# Replacements in a nanobody against a bacterial superoxide dismutase

A tryptophan, the second of two neighbours in a loop rich in aromatic and acidic residues, is the most distinctive feature of this site. The target is a bacterial superoxide dismutase, possibly just one domain of it, and the binder is a nanobody. Every structure and outcome here comes from computer prediction, with nothing measured at the bench.

Target sequence: MYRVIEMYGDYEPWWFIEGWEEDVIMSQSFDKYYDALKYYKSCWFELEKKNPLYKSRSDLMTIFWDPADKRWCDECDEYLQQYHSLALLQDEQVIPDEKLRPGYEKQTGQEKHRSCRMKWR

Starting nanobody: QVQLVESGGGLVQPGGSLRLSCAASGITGYVLLVGWYRQAPGKQRELVARSRGGGRTKYADSVKGRFTISRDNDKSTVYLQMNSLKPEDTAVYYCNIAVPREGSFGPTYSWGQGTQVTVSS

Here is the predicted structure of the unmutated complex.
Amino acid sequence: MYRVIEMYGDYEPWWFIEGWEEDVIMSQSFDKYYDALKYYKSCWFELEKKNPLYKSRSDLMTIFWDPADKRWCDECDEYLQQYHSLALLQDEQVIPDEKLRPGYEKQTGQEKHRSCRMKWR
Amino acid sequence: QVQLVESGGGLVQPGGSLRLSCAASGITGYVLLVGWYRQAPGKQRELVARSRGGGRTKYADSVKGRFTISRDNDKSTVYLQMNSLKPEDTAVYYCNIAVPREGSFGPTYSWGQGTQVTVSS
């Protein structure tokens, strides 16, 4: 069972923190890996058109973001970067190592990946 | 190494209030999620409250309207304000924090040792 998901929220998809499913805004399931991969690629290009920055990983997870798309977090006392995220999951897990796609590893520029900033002050 | 120490538990009469504290140390980055769980004798540990920040807070149905999770970032402390306590709230209460894991998938979860809350006439 393969599932392609799009998420929107404070976090990159690869954290899988408890409750991550609440950020899912689109989900499509597939029996065959290559059908899921084709759909993932289609969604990927649509999100690229709408977002100036991205980080795509070989494990078929990508964050897309616009630096202007931030929301105020009262608990954090700061603005949090919002991410549109895309992931292809196998049995609700990260794809296994034999399915990694090194050619999908790319990003816009040399900047480090970003994470949600619920800082302790 | 993240360490969590709960305090503020004790014996209280029905209808009373307690404020649990969870002092965190060893946090070197961002906190992704904070939460409180409880375990009564003979029962499984259950979620009481968790917060991802910014209004993304979840409470167990049995405590909604009575309990409030909060935090003080300057003191690295998470709180659980418990009002209108009932005998059914008797349990050991555990603090839980998720932090990023560099170079890995998923977060590191840390747990405290627990603090006993007993609600009895």

Numbering runs sequentially along each chain, without an antibody scheme. Each mutant changes the nanobody and is compared with the incumbent, the best design so far.

## Arg56→Gly and Glu102→Leu

Problem: Arg56 in CDR2 forms a salt bridge with target Asp23 but lies near the like charge of target Arg71. Glu102 in CDR3 has no stable partner. What happens with glycine at 56 and leucine at 102?

Solution: The mutant ranks worse, and the starting design stays. No reliable pose emerges. Losing the salt bridge or loosening CDR2 could contribute, but the two replacements cannot be judged separately.

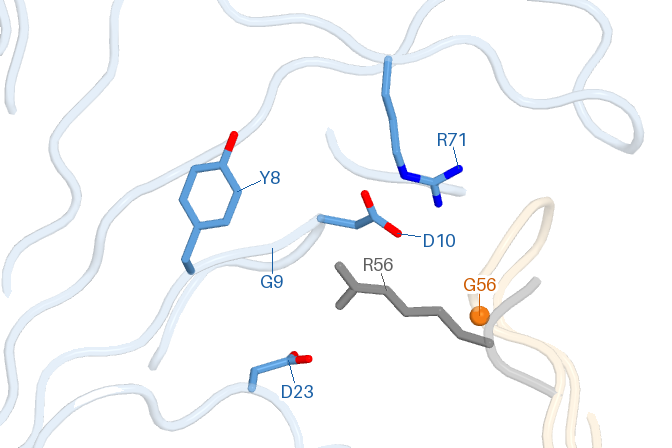
Arg56→Gly near target Asp10, Asp23 and Arg71, with the old side chain gray, the new one orange and target residues blue. In every panel, a dashed line is a polar contact in that particular model; a bond that most other predictions lack is treated as absent in the text.

## Phe105→Tyr

Problem: Phe105 in CDR3 rests against target Val94. What does adding a hydroxyl do?

Solution: The replacement is predicted to be harmless but brings no gain, so it is not kept. Tyr105 still touches Val94, packs against target Asp59 and Met61, and hydrogen-bonds to Asp59. That bond may only repay the cost of taking the polar groups out of water.

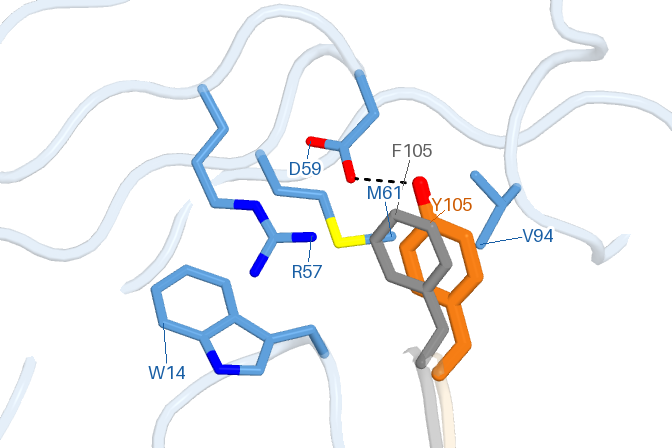
Phe105→Tyr with target Asp59, Met61 and Val94.

## Ile27→Tyr

Problem: Ile27 in CDR1 packs against target Trp120. How does an aromatic side chain fare here?

Solution: This mutant ranks about level with the incumbent, which stays. Tyr27 only grazes target Trp120 and Arg121. Nanobody Ala24 now meets Trp120 and the Gly55 backbone bonds to target Glu75, perhaps offsetting the lost packing.

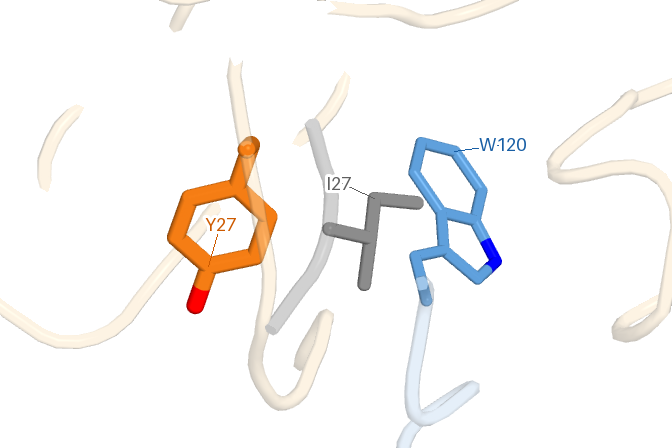
Ile27→Tyr beside target Trp120.

## Gly106→Ser

Problem: Gly106 in CDR3 makes a backbone-to-backbone hydrogen bond with target Trp14. What follows from giving it a small polar side chain?

Solution: The predicted effect is negative, and glycine stays. The mutant cannot be placed on the target with confidence. Serine may disturb the backbone pairing in this particular pose, though no modelled contact confirms that.

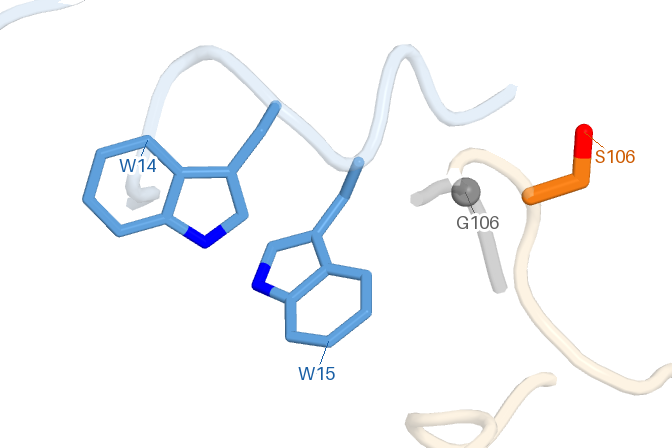
Gly106→Ser next to target Trp14 and Trp15.

## Ile27→Asn

Problem: Ile27 still lies against target Trp120. What if it becomes a polar asparagine?

Solution: Asparagine is predicted to be tolerated, with no advantage, and is not carried forward. It has no lasting target contact, while nanobody Leu33 gains packing with target Ile17 and Arg52 a salt bridge with target Glu22. Together with the tyrosine result, this suggests that the isoleucine's contact is dispensable.

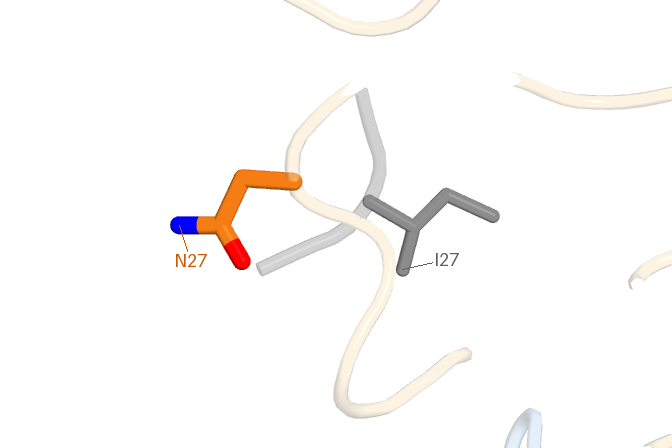
Ile27→Asn, with no target residue near enough to be drawn.

## Val31→Met and Arg56→Tyr

Problem: Val31 in CDR1 pairs its backbone with target Met118 and packs against target Trp120. Arg56 sits between the attraction of target Asp23 and the repulsion of target Arg71. How do methionine and tyrosine fare together?

Solution: The pair is predicted to improve binding, and this mutant becomes the incumbent. The pose shifts, leaving Met31 brushing target Tyr11 and Tyr56 lying against target Gly19 and Glu22. Nanobody Tyr30 gains packing with Tyr11, Arg50 a salt bridge with target Glu18, and Ser51 a hydrogen bond to target Glu75. Ile27 leaves Trp120, and nanobody Leu33 and Tyr37 lose their hold on Glu18.

The salt bridge at 56 thus appears replaceable. Tyrosine may relieve repulsion while offering packing that glycine cannot, but this mutant does not separate its share from methionine's.

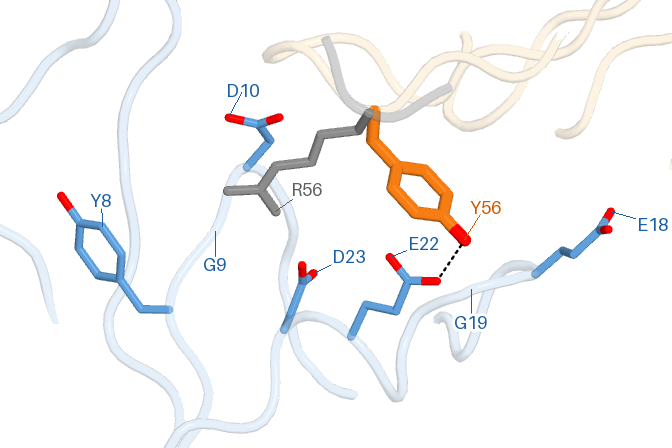
Arg56→Tyr with target Gly19, Glu22 and Asp23.

## Tyr30→His and Pro100→Lys

Problem: Tyr30 in CDR1 packs against target Tyr11, and Pro100 in CDR3 against target Trp15. What is the effect of histidine at 30 and lysine at 100?

Solution: The mutant ranks far worse and is set aside. Its pose is too uncertain to show contacts. Both replacements put more polar groups against aromatic rings, and either could be responsible.

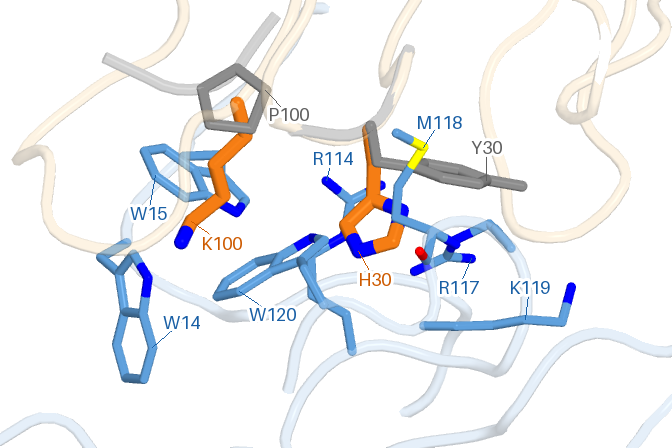
Tyr30→His and Pro100→Lys, with target residues including Trp15, Arg114 and Trp120.

## Pro100→Leu

Problem: Pro100 meets target Trp15 with its compact ring. How does another nonpolar residue, leucine, compare?

Solution: Leucine is predicted to be very damaging, so proline stays. No dependable pose is found. Since both mutants lacking this proline fall sharply, its shape or its restraint on CDR3 probably matters more than hydrophobicity alone.

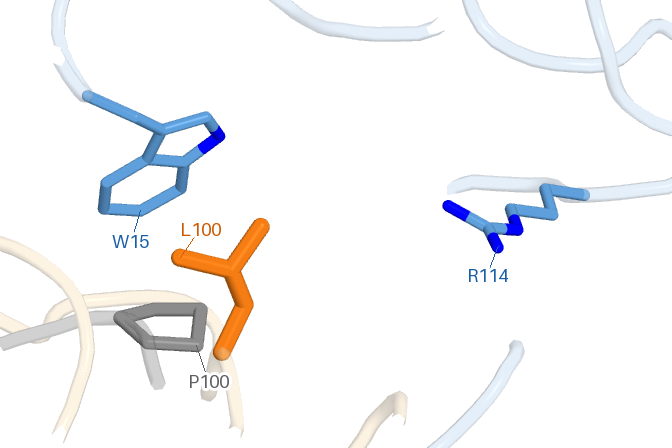
Pro100→Leu near target Trp15 and Arg114.

## Leu33→His

Problem: Leu33 in CDR1 now makes only glancing contact with target Glu18. What does histidine, a possible hydrogen-bond partner, do here?

Solution: The predicted effect is strongly negative, and the incumbent stands. The mutant has no well-defined placement. So faint a contact does not explain the loss; leucine may instead support the nanobody's own loops.

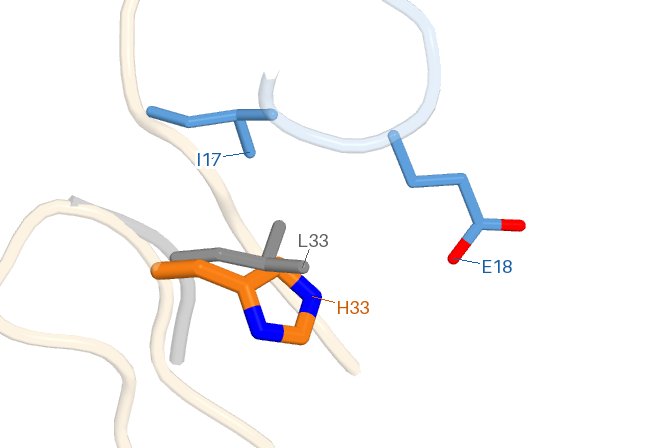
Leu33→His beside target Ile17 and Glu18.

## Gly106→Tyr

Problem: In the shifted pose, Gly106 only skims target Trp14 and Trp15. What happens when it takes on a large ring?

Solution: The ranking hardly moves, and tyrosine is not adopted. Tyr106 lightly touches Trp15, and nanobody Arg52 gains a hydrogen bond to the backbone of target Gly19. Size alone therefore seems not to explain serine's result, which arose in a different pose with closer backbone pairing.

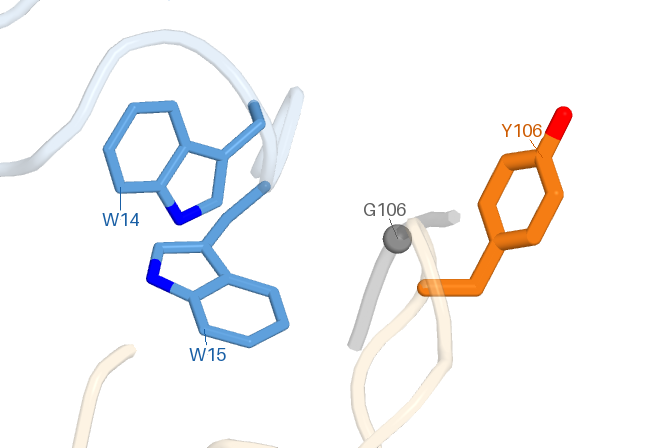
Gly106→Tyr next to target Trp14 and Trp15.

## Arg52→Ala

Problem: Arg52 in CDR2 bonds through its backbone to target Tyr11, packs against target Ile17 and forms a salt bridge with target Asp23. What comes of trimming it to alanine?

Solution: Alanine is predicted to impair binding severely, and arginine stays. The prediction yields no trustworthy pose. A methyl group can supply neither the charge nor the long packing surface, which probably accounts for the drop.

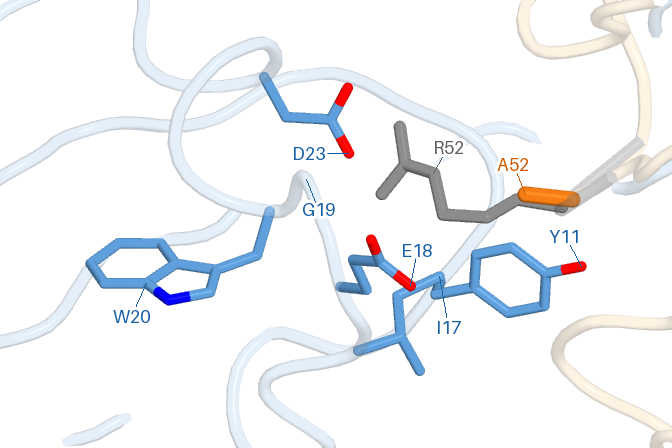
Arg52→Ala with target Tyr11, Ile17 and Asp23.

## Arg52→Lys

Problem: Arg52 holds the same contacts with target Tyr11, Ile17 and Asp23. How does lysine, also long and positive, compare?

Solution: This mutant too ranks far worse and is dropped, again without a settled pose. Charge alone appears insufficient. Arginine's flat guanidinium group reaches farther and donates hydrogen bonds in several directions, which likely suits this acidic patch.

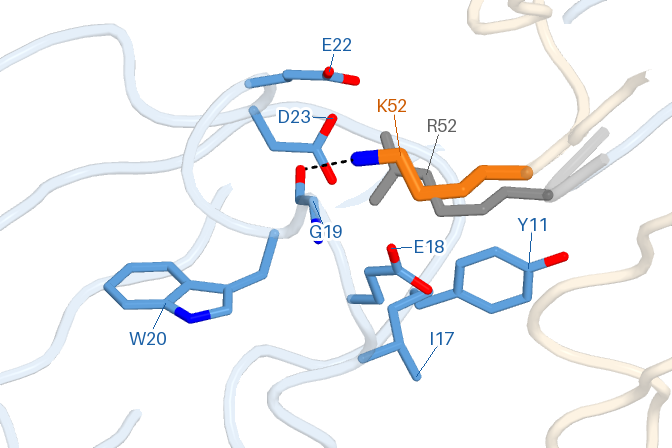
Arg52→Lys with target Ile17, Glu22 and Asp23.

## Pro107→Ala

Problem: Pro107 in CDR3 sits at the edge of contact with target Trp15 and Ile17. What does alanine change?

Solution: The replacement is predicted to be advantageous and joins the incumbent. Ala107 forms a backbone-to-backbone hydrogen bond with Trp15, plausibly because it has the amide hydrogen that proline lacks.

Elsewhere in CDR3, the Ser104 backbone bonds to target Arg57, Phe105 packs against target Trp14, and Tyr109 bonds to the backbone of target Glu18. Packing is lost between nanobody Tyr56 and target Gly19, and between nanobody Asn73 and target Glu78.

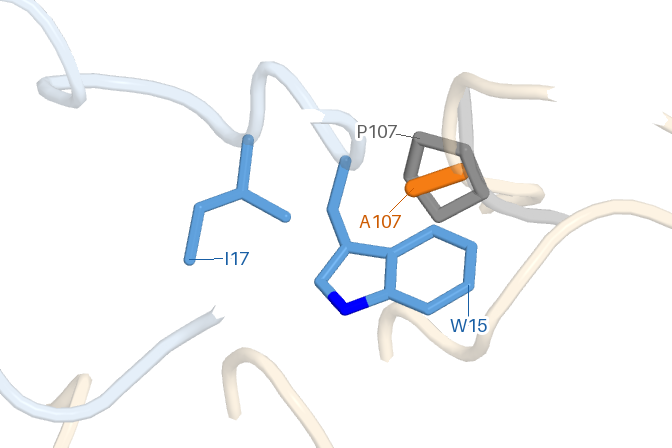
Pro107→Ala beside target Trp15 and Ile17.

## Ile27→Phe

Problem: Since the pose shifted, Ile27 has had no consistent target partner. How does phenylalanine fare?

Solution: Phenylalanine is predicted to be helpful, giving a new incumbent. Phe27 packs against target Arg121, the last residue of the chain shown, and their backbones hydrogen-bond. An aromatic face suits arginine and may hold this chain end in place. Tyrosine gave no gain, but it was tried in the earlier pose, so the hydroxyl need not be the difference.

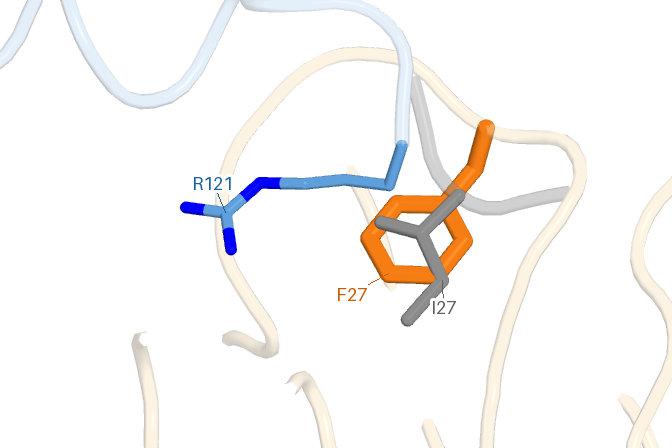
Ile27→Phe against target Arg121.

## Met31→Val

Problem: Met31 is only just in contact with target Tyr11. What happens when the original valine returns?

Solution: The reversal is predicted to be harmful, and methionine stays. The pose shifts again. Val31 pairs its backbone with target Met118 and packs against it and target Trp120, which also meets nanobody Ala24, Phe27 and Gly29. Meanwhile nanobody Tyr30 loses target Tyr11, Ser51 loses target Glu75, and Arg52 loses the backbone of target Gly19.

This isolates a benefit of methionine in the present background. It probably acts by favoring the better pose, since it touches so little itself.

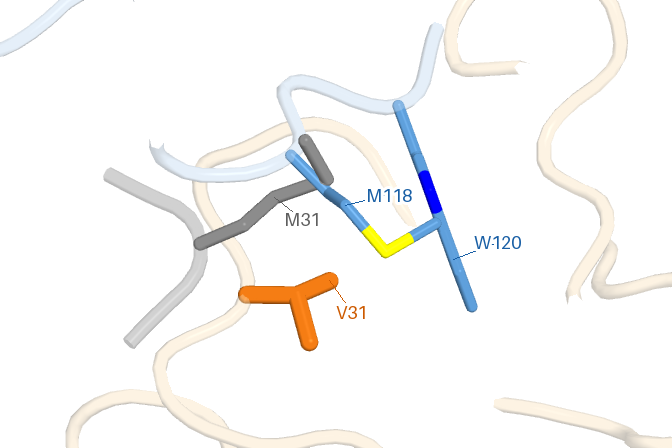
Met31→Val with target Met118 and Trp120.

## The final design

The best design carries Ile27→Phe, Val31→Met, Arg56→Tyr and Pro107→Ala. It ranks far better than the start, and its interface is predicted with moderate confidence.

Final nanobody: QVQLVESGGGLVQPGGSLRLSCAASGFTGYMLLVGWYRQAPGKQRELVARSRGGGYTKYADSVKGRFTISRDNDKSTVYLQMNSLKPEDTAVYYCNIAVPREGSFGATYSWGQGTQVTVSS

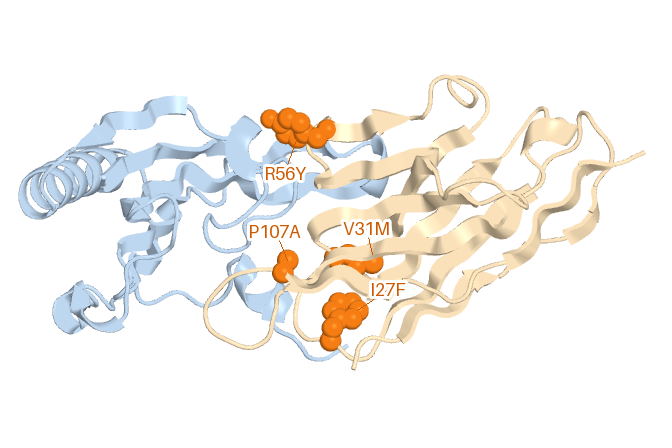
The whole final complex, with the target pale blue, the nanobody pale orange and the side chains that differ from the start as orange spheres.

## What this target wants

The predictions favor a binder that grips the target loop from Tyr11 to Gly19 and the acidic residues just beyond. In the nanobody, that means arginine at 52 for target Glu22 and Asp23, proline at 100 against target Trp15, and a free backbone amide at 107, as alanine provides. Leu32, never varied, packs among target Tyr11, Trp15 and Ile17.

Around this core, the favored pose has methionine at 31 and phenylalanine at 27 against target Arg121. Tyrosine at 56 fits, though it was never tested alone, and either phenylalanine or tyrosine serves at 105.

The predictions argue against replacing Arg52, even with lysine, or Pro100, and against histidine at 33. Serine at 106 is unfavorable in the starting pose. They also discourage gaining contact with target Met118 and Trp120 at the expense of Tyr11, Gly19 and Glu75.